The target is Rpo5, a subunit of the DNA-directed RNA polymerase of archaea; the chain modelled here may be only one domain of it.

Target sequence: MKKKKFNILDHELVPEHVILSKEEAEEVLKKFNIKPEQLPKILTTDPVVKAIGAKKGDIIKVIRKSKTALKSVVYRLVVEESEISPARDISAEMFGEE

The binder is an antibody Fv, a VH domain paired with a VL domain. Residues are numbered sequentially along each chain as shown.

Starting design, VH and VL: VH: QVQLVQSGAEVKKPGSSVKVSCKASGGTIGGHAISWVRQAPGQGLEWMGWIISSYEIKNYAQKFQGRVIITADESSNTAYMELNSLKSEDTAVYYCAKDDGPFDPDSDDNFNNLLEIWGQGTMVTVSS VL: DIVLTQTPLSLPVSLGDQASISCRSSQSLLDDKGNTYLHWYLQKPGQSPKLLIYKVSNRASGVPDRFSGSGSGTDFTLKISRVEAEDLGVYFCSQNAQGSPLTFGAGTKLELK

Predicted starting complex, target first:
């Protein structure tokens, strides 16, 4: 019911989030020479994940605009809360700690 | 010309930690893979891991998983390697190394972590 | 992990000799785009390693043409046509093939007889 009254994707501070196709995700992983679990994580409970309809195992491309004219592109693996250590995985990636 | 300048030599006790810095000049670290490689006295080269800070991606060698933390600060153009729970067999020269060109995910090429530019090395001695 | 086996481990030479160093990989280093991820480094005493040859046969900037690389599949060779004093040191092969951690050969020490 409330989802239609507010679209978090329209907020100025929320970067563009694009769900990659299976083929696109495989190409990204291959180009970086990594496995999905080496990507930074985003939870299935994240409001943006819910808003775009992303599911566990999806890879999301996050595109940010900068006032200084450069886009920042990052990739995230959608996971469930049970698949991470809440204090370690999220905190370490946000603050560069383990 | 890009140069990598590392922090100075360190002497450490077993069980402690060390954090080595690697500052780039003449070019940005963003979009590049920064690798850490060590060399024990009289031994060969051993890769520890890499970071691509602009993509927030890290890759650690299995041997160091759980003991090594590789980070980067793009604003200071500096990469860091921290090794915890030091043992005498961790006595080595620690190098940072960088590829020459930033990775472009839109190109046809796969990621190529070619270790083209090397820091001068940092001797870490672990002794009781 | 991909194992790189270098032979010989020590290679005594006289200046002006031709030198040949072998690197054998435990599996193919070829990717789906036709690149072969085998590289050669030289480490002189007291110095950092320096890139000599990348992707089997390509000389890095400033590397003299007396250095050449060849090979395919799992067998690779570095040749020095006429050894000079500045060529002495330890040579490492290395690979960064996809789906594999970066690994190095044990090194070959090129030294005077």
């Amino acid at each position: 019911m409330k989802k239609k009254k507010f679209n978090i994707l329209d907020h100025e501070l929320v970067p563009e989030h694009v769900i990659l196709s299976k083929e696109e995700a495989e190409e990204v992983l291959k180009k970086f020479n990594i496995k999905p679990e080496q990507l930074p994580k985003i939870l299935t409970t994240d409001p943006v994940v819910k808003a775009i309809g992303a599911k566990k195992g999806d890879i999301i491309k996050v595109i940010r605009k900068s006032k200084t004219a450069l886009k920042s592109v990052v990739y995230r693996l959608v996971v469930e809360e049970s698949e991470i250590s809440p204090a370690r995985d999220i905190s370490a990636e946000m603050f560069g700690e383990e | 010309q890009v140069q990598l300048v590392q922090s100075g030599a360190e002497v450490k006790k077993p069980g402690s930690s060390v954090k080595v810095s690697c500052k780039a000049s003449g070019g940005t670290i963003g979009g590049h893979a920064i690798s850490w490689v060590r060399q024990a006295p009289g031994q060969g080269l051993e890769w520890m891991g890499w970071i691509i800070s602009s993509y927030e991606i890290k890759n650690y060698a299995q041997k160091f998983q759980g003991r090594v933390i590789i980070t980067a600060d793009e604003s200071s153009n500096t990469a860091y390697m921290e090794l915890n729970s030091l043992k005498s067999e961790d006595t080595a020269v620690y190098y940072c190394a960088k590829d020459d060109g930033p990775f472009d995910p839109d190109s046809d090429d796969n990621f190529n972590n070619l270790l083209e530019i090397w820091g001068q090395g940092t001797m870490v001695t672990v002794s009781s | 992990d991909i194992v790189l086996t270098q032979t010989p481990l020590s290679l005594p030479v006289s200046l002006g000799d031709q030198a040949s160093i072998s690197c054998r990989s435990s599996q193919s280093l070829l990717d789906d785009k036709g690149n072969t991820y085998l590289h050669w480094y030289l480490q002189k005493p007291g110095q950092s390693p320096k890139l000599l040859i990348y992707k089997v046969s390509n000389r890095a900037s400033g590397v003299p043409d007396r250095f050449s690389g060849s090979g395919s599949g799992t067998d690779f060779t570095l040749k020095i046509s006429r050894v000079e004093a500045e060529d002495l040191g330890v040579y490492f092969c290395s690979q960064n093939a996809q789906g594999s951690p970066l690994t190095f050969g044990a090194g070959t020490k090129l030294e005077l007889k």

In the starting model, VH did most of the work. Its second loop, CDR-H2, lay over a greasy patch of the target: Ile52, Tyr55 and Ile57 all packed against the target's Phe32, while Trp50 met Ile34. Tyr55 also reached Val73 and Tyr75. At the edge of the patch, Glu56 rested on Pro40 and paired with the positive charge of Arg76, and the Asn59 side chain hydrogen-bonded to Gln38. CDR-H3 covered Lys31 and Phe32, using Phe103, Phe111 and backbone hydrogen bonds from Pro105 and Ser107. VL held the neighbouring stretch: Asp32 in CDR-L1 formed a salt bridge with Lys30, while Gln98 and Gly99 in CDR-L3 bonded to Lys30 and Asn33.

The structures and the effects described below were all calculated from modelled interfaces; none was measured in an experiment.

In each round, mutations were made to the working design, the best version so far, and the result was compared with it.

**Round 1: VH Tyr55Leu, VL Asp32Glu, VL Asn96Phe**

This round changed Tyr55 in CDR-H2 to Leu, Asp32 in CDR-L1 to Glu, and Asn96 in CDR-L3 to Phe. Together they were predicted to make no real difference, so the starting design remained the working design. Leu55 still packed on the target's Phe32 but gave up Val73 and Tyr75. Glu32 kept the salt bridge with Lys30, as expected of a side chain with the same charge. Phe96 turned a slight contact with Asn33 into a fuller one. The smaller reach at position 55 may have been offset by the larger side chain at 96, though the round cannot separate them.

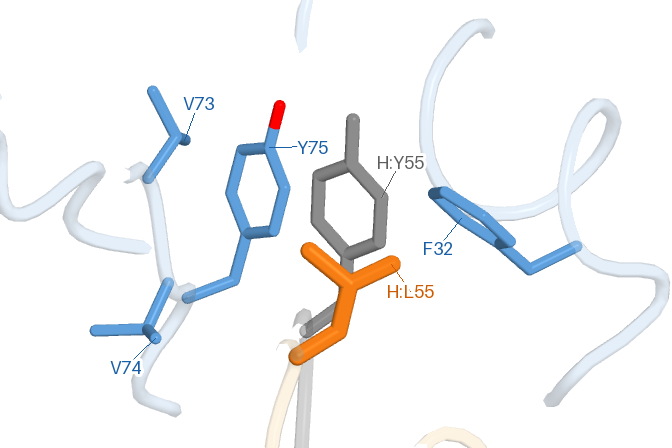
VH Tyr55Leu, with the old side chain in gray, the new one in orange and the target's Phe32, Val73, Val74 and Tyr75 in blue. Only one of the repeated predictions is pictured each time, with dashes for its possible hydrogen bonds; the text follows the consensus of the predictions, so the two can differ.

**Round 2: VH Phe111His, VL Gln98Arg**

Here Phe111 in CDR-H3 became His, and Gln98 in CDR-L3 became Arg. The predicted effect was again neutral, and the working design did not change. Phe111 had packed on Phe32 and shared a backbone hydrogen bond with Lys31; His111 held no lasting contact. Gln98 had used its side chain to bond to the backbone of Lys30 and had packed on Asn33, whereas Arg98 lay against Lys30, a neighbour of like charge. The binder also shifted, bringing VH Pro105 onto Phe32. That new nonpolar contact may have made up for part of what was lost.

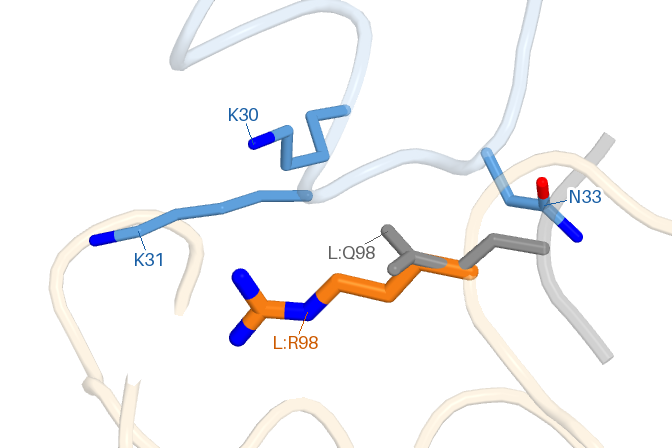
VL Gln98Arg, shown with the target's Lys30, Lys31 and Asn33.

**Round 3: VH Lys58Ala, VH Gly101Tyr**

Lys58, in CDR-H2, was replaced by Ala, and Gly101, in CDR-H3, by Tyr. The pair was predicted to stabilize the complex, and both mutations were carried forward into a new working design. Lys58 had only grazed Gln38; Ala58 made a backbone hydrogen bond to it. Position 101 had no lasting contact with the target before or after. The binder settled in a slightly different pose, with Pro105 now packed on Phe32. The firmer hold on Gln38 and the added nonpolar contact plausibly account for the gain, but neither mutation was tested alone.

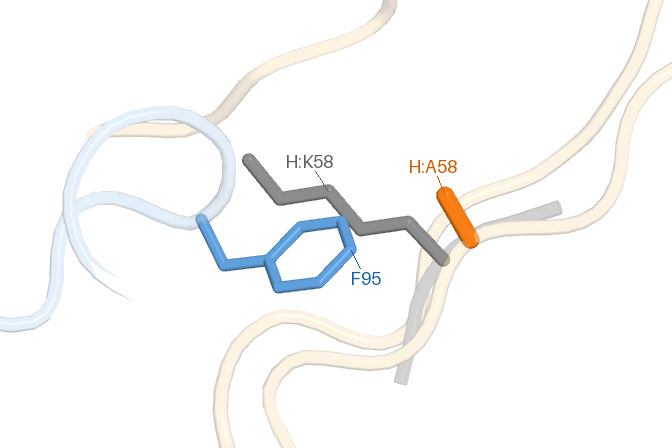
VH Lys58Ala, shown with the target's Phe95.

**Round 4: VH Pro105Glu, VH Asp108Ser, VL Ala97Ile**

Three loop residues changed: Pro105 to Glu and Asp108 to Ser in CDR-H3, and Ala97 to Ile in CDR-L3. The predicted effect was negligible, and the working design stood. Pro105 had packed on Phe32; Glu105 instead formed a salt bridge with Lys61 and leaned on Val73. Asp108 had made slight contact with Lys31, which Ser108 lost. Position 97 faced no target residue in either version. The pose moved, and VL Gly99 lost its backbone hydrogen bond to Asn33. An acid meeting a lysine is a sound exchange, and here it may simply have balanced the losses.

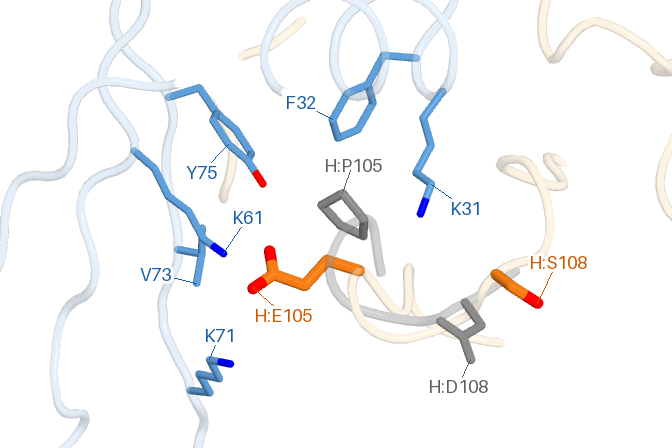
VH Pro105Glu and Asp108Ser, shown with the target's Lys31, Phe32, Lys61, Lys71, Val73 and Tyr75.

**Round 5: VH Tyr55Glu, VH Phe111Tyr**

Tyr55 in CDR-H2 became Glu and Phe111 in CDR-H3 became Tyr. The combination was predicted to destabilize the complex severely, and it was dropped. In the working design Tyr55 packed on Phe32 and Val73, while Phe111 lightly touched Lys31 and Phe32. For the variant, the modelling gave no placement that could be trusted, so its new contacts cannot be read. A likely contributor is the negative charge of Glu55, which is poorly suited to a nonpolar pocket, although Tyr111 may have played a part.

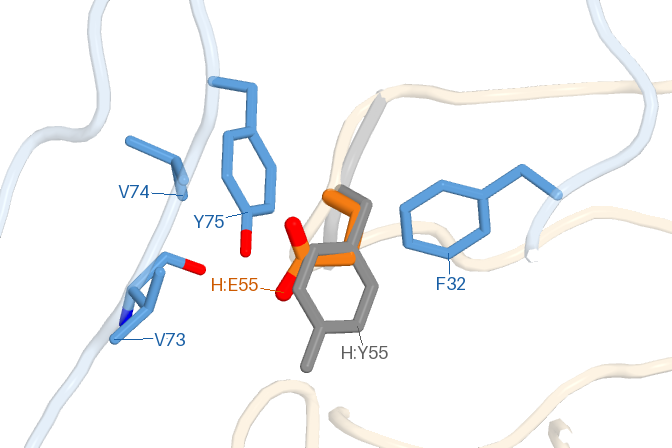
VH Tyr55Glu, shown with the target's Phe32, Val73, Val74 and Tyr75.

**Round 6: VH Ser54Lys, VH Ala58Lys, VH Phe111Arg**

This round put Lys at positions 54 and 58 in CDR-H2 and Arg at 111 in CDR-H3. It was expected to hurt binding, and the working design was kept. Position 54 brushed Val74 both before and after. Ala58 had made a backbone hydrogen bond to Gln38, but Lys58 merely touched that residue. Phe111 lost its light contacts with Lys31 and Phe32 when it became Arg, and the pose shifted. Placing a positive charge near Lys31 in place of an aromatic ring may have been part of the cost.

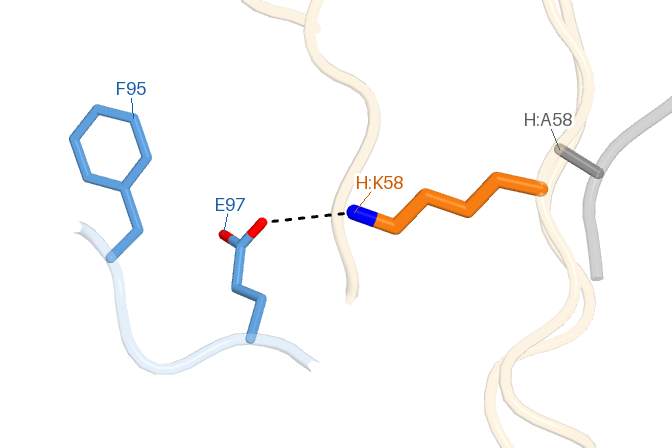
VH Ala58Lys, shown with the target's Phe95 and Glu97.

**Round 7: VH Tyr55Leu, VH Ser107Asp, VH Phe111Ile**

Tyr55 in CDR-H2 became Leu; in CDR-H3, Ser107 became Asp and Phe111 became Ile. The predicted effect was negative, so none of the three was kept. Leu55 held Phe32 but released Val73. Asp107 preserved the backbone hydrogen bond to Lys31, and Ile111 lost the light touches Phe111 had made. Elsewhere, Asn59 gained a side-chain bond to the backbone of Phe32, and Pro105 moved from Phe32 to Val73. Trp50 lost Ile34, and Ala58 lost its bond to Gln38. The net loss of nonpolar contact around Phe32 fits the result, without singling out one mutation.

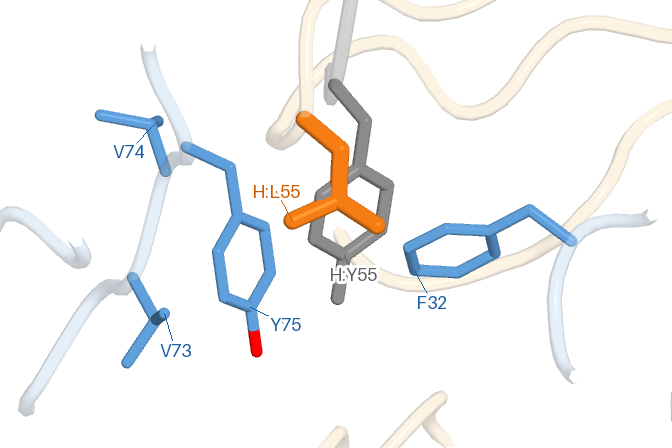
VH Tyr55Leu, shown with the target's Phe32, Val73, Val74 and Tyr75.

**Round 8: VH Ala58Lys, VH Tyr101Gly, VH Glu116Asp**

The first two mutations, in CDR-H2 and CDR-H3, restored the starting residues at 58 and 101; the third shortened an acidic side chain at 116 in CDR-H3. Together they were predicted to destabilize the complex, and the working design stayed as it was. Positions 101 and 116 made no lasting contact with the target in either version. The visible change was at 58, where the backbone hydrogen bond to Gln38 gave way to a glancing touch as the pose shifted. Losing that bond may explain some of the drop, but a role for Tyr101 cannot be excluded.

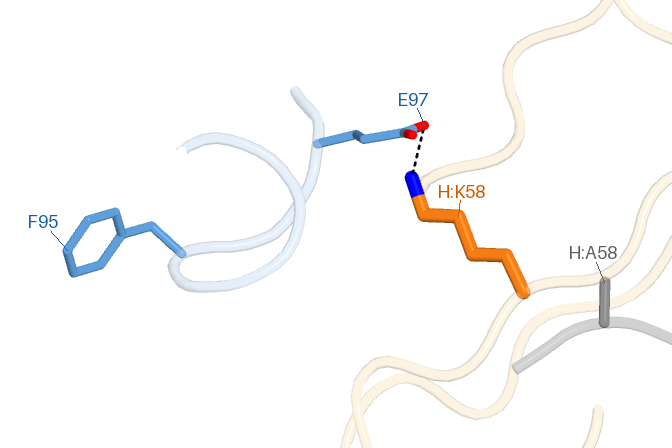
VH Ala58Lys, shown with the target's Phe95 and Glu97.

**Round 9: VH Tyr55Phe, VH Pro105Gln**

Tyr55 in CDR-H2 lost its hydroxyl by becoming Phe, and Pro105 in CDR-H3 became Gln. The double mutant was expected to hurt, and was not adopted. Phe55 packed on Phe32 and Val73 just as Tyr55 had. Gln105 exchanged Pro105's contact with Phe32 for packing on Val73 and a hydrogen bond to Tyr75. On paper that looks like a fair trade, and the contacts do not explain the loss.

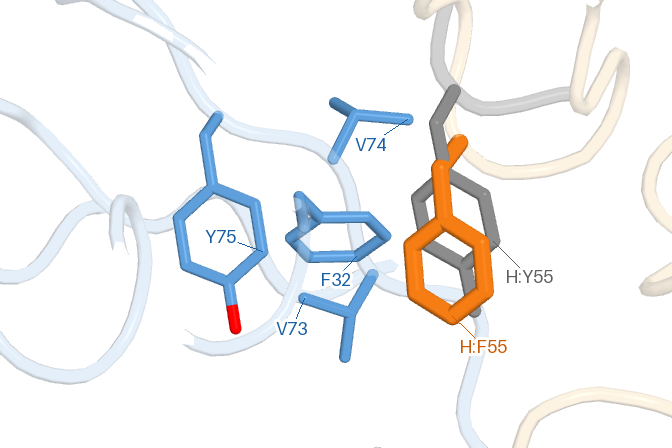
VH Tyr55Phe, shown with the target's Phe32, Val73, Val74 and Tyr75.

**Round 10: VH Ile52Arg, VH Ser54Asp, VH Leu114Asn**

In CDR-H2, Ile52 became Arg and Ser54 became Asp; in CDR-H3, Leu114 became Asn. The predicted effect was negative, and the working design was retained. Ile52 had packed on Phe32, which Arg52 only grazed. Asp54 lightly touched Lys71, Val73 and Val74, where Ser54 had reached Val74 alone. Position 114 met nothing on the target in either version. With the pose displaced, Ser53 gained Phe95 and Asn59 exchanged Gln38 for the backbone of Phe32, while Trp50 lost Ile34 and Ala58 its bond to Gln38. Putting a charged side chain where a nonpolar one had covered Phe32 is a plausible reason for the decline.

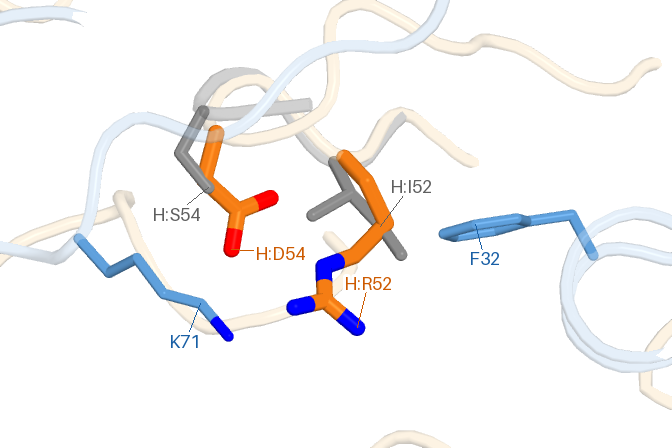
VH Ser54Asp and Ile52Arg, with the old binder laid onto the new pose and the target's Phe32 and Lys71 shown.

**Round 11: VH Tyr55Asp, VH Asp108Ser**

Tyr55 in CDR-H2 became Asp, and Asp108 in CDR-H3 became Ser. A large destabilization was predicted, and both mutations were discarded. Tyr55 had packed on Phe32 and Val73, and Asp108 had lightly met Lys31. No reliable arrangement emerged for the variant, so nothing can be said about its contacts. Asp108Ser had already appeared in a neutral combination, which points suspicion towards the acid at 55, a charge set against nonpolar neighbours.

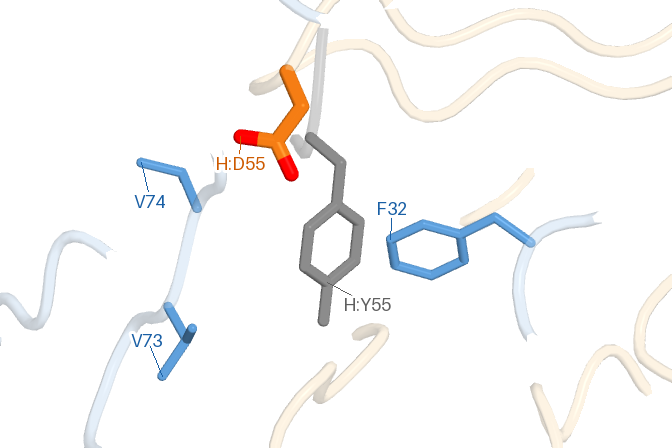
VH Tyr55Asp, shown with the target's Phe32, Val73 and Val74.

**Round 12: VH Tyr55Asn, VL Gln98Leu, VL Gly99Pro**

Tyr55 in CDR-H2 became Asn, while in CDR-L3 Gln98 became Leu and Gly99 became Pro. The trio was predicted to weaken the complex greatly, leaving the working design in place. Asn55 bonded through its side chain to the backbone of Val73 but no longer packed on Phe32. Leu98 gave up the bond to the Lys30 backbone and packed on Lys31; Pro99 kept its backbone hydrogen bond to Asn33. Pro105 gained Val73 and Asp106 a salt bridge with Lys71, but Trp50 lost Ile34, Asn59 lost Gln38, and VL Asp32 lost its salt bridge with Lys30. A small polar side chain at 55 probably covers Phe32 poorly, though the VL changes may also have contributed.

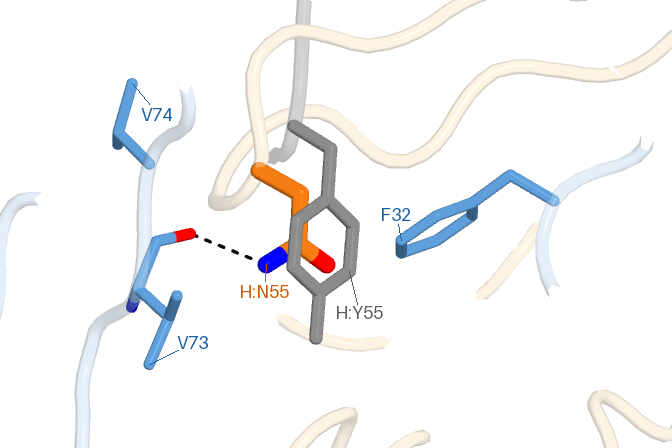
VH Tyr55Asn, shown with the target's Phe32, Val73 and Val74.

**Round 13: VH Tyr55Met, VH Glu56Tyr, VL Asp32Glu**

Two neighbours in CDR-H2 changed, Tyr55 to Met and Glu56 to Tyr, along with Asp32 to Glu in CDR-L1. The set was expected to help, and all three mutations entered the working design. Met55 packed on Phe32 and Tyr75. Glu56 had rested on Pro40 and Phe95 and paired with Arg76; Tyr56 gave up that salt bridge but covered Pro40, Val74 and Phe95. Glu32 now only brushed Lys30. Asn59 gained the backbone of Phe32, Pro105 moved from Phe32 to Val73, and Asp106 packed on Lys71, while Trp50 lost Ile34 and VL Gly99 lost Asn33. Broader nonpolar and aromatic cover from CDR-H2 is the likeliest source of the gain, but the shares of the three remain unknown.

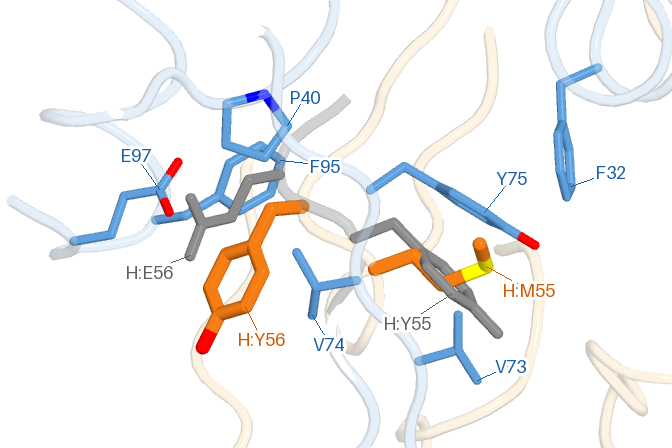
VH Glu56Tyr and Tyr55Met, shown with the target's Phe32, Pro40, Val73, Val74, Tyr75, Phe95 and Glu97.

**Round 14: VH Ala58Lys, VH Ser107Thr**

Ala58 in CDR-H2 returned to Lys, and Ser107 in CDR-H3 became Thr. The pair was predicted to stabilize the complex, and both were carried forward. This time Lys58 kept the backbone hydrogen bond to Gln38 that had been lost when the same mutation was made in rounds 6 and 8. Thr107 gave up the backbone bond to Lys31 for light contacts with Lys31, Lys61 and Tyr75. Around it, Phe103 moved from Lys31 and Phe32 to Lys71, Pro105 left Val73, and Asp108 packed on Lys61 and formed a salt bridge with it. That new pairing of opposite charges may account for much of the benefit.

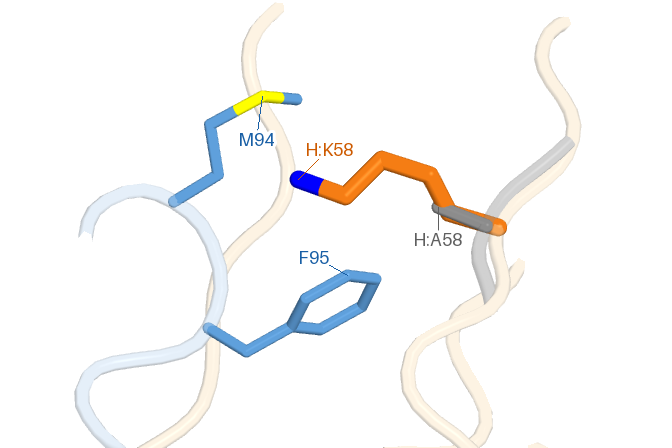
VH Ala58Lys, shown with the target's Met94 and Phe95.

**Round 15: VH Ile57Trp, VH Asp108Ser**

Ile57 in CDR-H2 became Trp, and Asp108 in CDR-H3 became Ser. The predicted effect was strongly negative, and the working design was left alone. Ile57 had packed on Phe32 and Ile34, and Asp108 had formed salt bridges with both Lys61 and Lys71 while also touching Val73. The model could not settle the variant on the target with any confidence. Trp may be too bulky for the space Ile57 filled, and Ser cannot replace the charge of Asp108; either could be responsible.

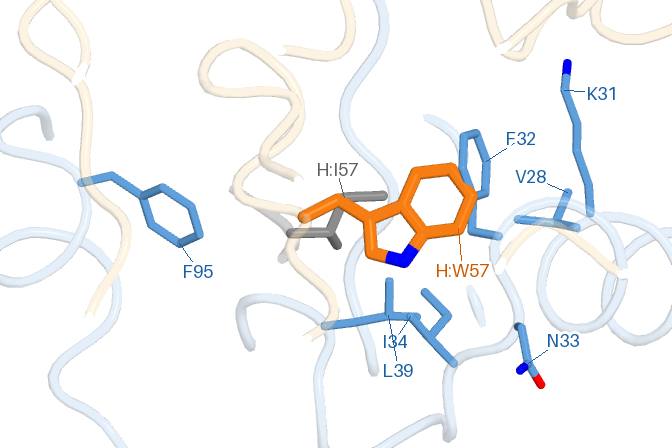
VH Ile57Trp, laid onto the earlier design's pose, with the target's Val28, Lys31, Phe32, Asn33, Ile34, Leu39 and Phe95 shown.

**Round 16: VH Asn59Gln, VH Phe111Lys, VL Gln98Leu**

Asn59 in CDR-H2 became Gln, Phe111 in CDR-H3 became Lys, and Gln98 in CDR-L3 became Leu. Together they were predicted to destabilize the complex heavily, and none was kept. Asn59 had bonded through its side chain to the backbones of Phe32 and Asn33; the longer Gln59 kept only Asn33. Phe111 had packed on Lys31 and Phe32, but Lys111 held nothing. Position 98 made only slight contacts in both versions. Phe103 returned to Lys31 and Phe32 and Pro105 to Val73, while Ile57 lost Ile34, Phe103 lost Lys71, and Asp108 no longer packed on Lys61. Replacing an aromatic ring with a positive charge beside Lys31 is a reasonable suspect.

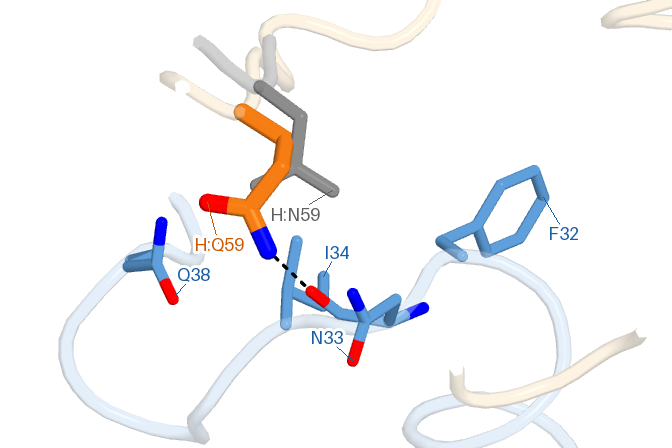
VH Asn59Gln, shown with the target's Phe32, Asn33, Ile34 and Gln38.

**The best design and what the target wants**

The best design was the one reached in round 14, predicted to be far better than the start. It differs from the start by Tyr55Met, Glu56Tyr, Gly101Tyr and Ser107Thr in VH and Asp32Glu in VL; position 58 is Lys once more.

Best design, VH and VL: VH: QVQLVQSGAEVKKPGSSVKVSCKASGGTIGGHAISWVRQAPGQGLEWMGWIISSMYIKNYAQKFQGRVIITADESSNTAYMELNSLKSEDTAVYYCAKDDYPFDPDTDDNFNNLLEIWGQGTMVTVSS VL: DIVLTQTPLSLPVSLGDQASISCRSSQSLLDEKGNTYLHWYLQKPGQSPKLLIYKVSNRASGVPDRFSGSGSGTDFTLKISRVEAEDLGVYFCSQNAQGSPLTFGAGTKLELK

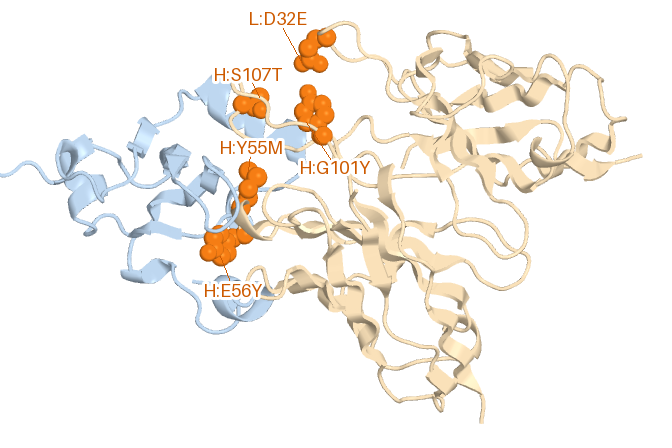
The whole complex of the best design, with the target in pale blue, the binder in pale orange and the side chains that differ from the start as orange spheres.

The predictions favor a nonpolar CDR-H2 centred on the target's Phe32. In the best model, Trp50, Ile52, Met55 and Ile57 all pack there. Position 55 appears to need a nonpolar side chain of some size: Met came with a gain, whereas Asp, Glu and Asn each came with a large loss. Leu and Phe gave no gain in their combinations, so being nonpolar is not enough by itself. At 56, Tyr suits the patch formed by Pro40, Val74 and Phe95, though it was tried only once. Ile is the safer choice at 57, and Arg at 52 looks unwise.

Polar contacts hold the edge of the patch. Asn59 bonds to the backbones of Phe32 and Asn33, and a backbone hydrogen bond from position 58 reaches Gln38. Both Ala and Lys can supply that bond, so the pose seems to matter more there than the side chain.

In CDR-H3, the predictions favor Phe at 111, against Lys31 and Phe32. His was neutral in its combination, while Tyr, Ile, Arg and Lys all appeared in losing ones. The target's lysines call for acids: Asp108 pairs with Lys61 and Lys71, Asp109 with Lys31, and VL Glu32 with Lys30. Losing Asp108 mattered little when it barely met the target, but is riskier now that it forms two salt bridges. In VL, Ser100 also bonds to Asn33.

What to avoid, then, is an acid or a small polar residue at 55, and added positive charge beside Lys31. Because every round combined mutations, these remain modelled tendencies, best tested one change at a time.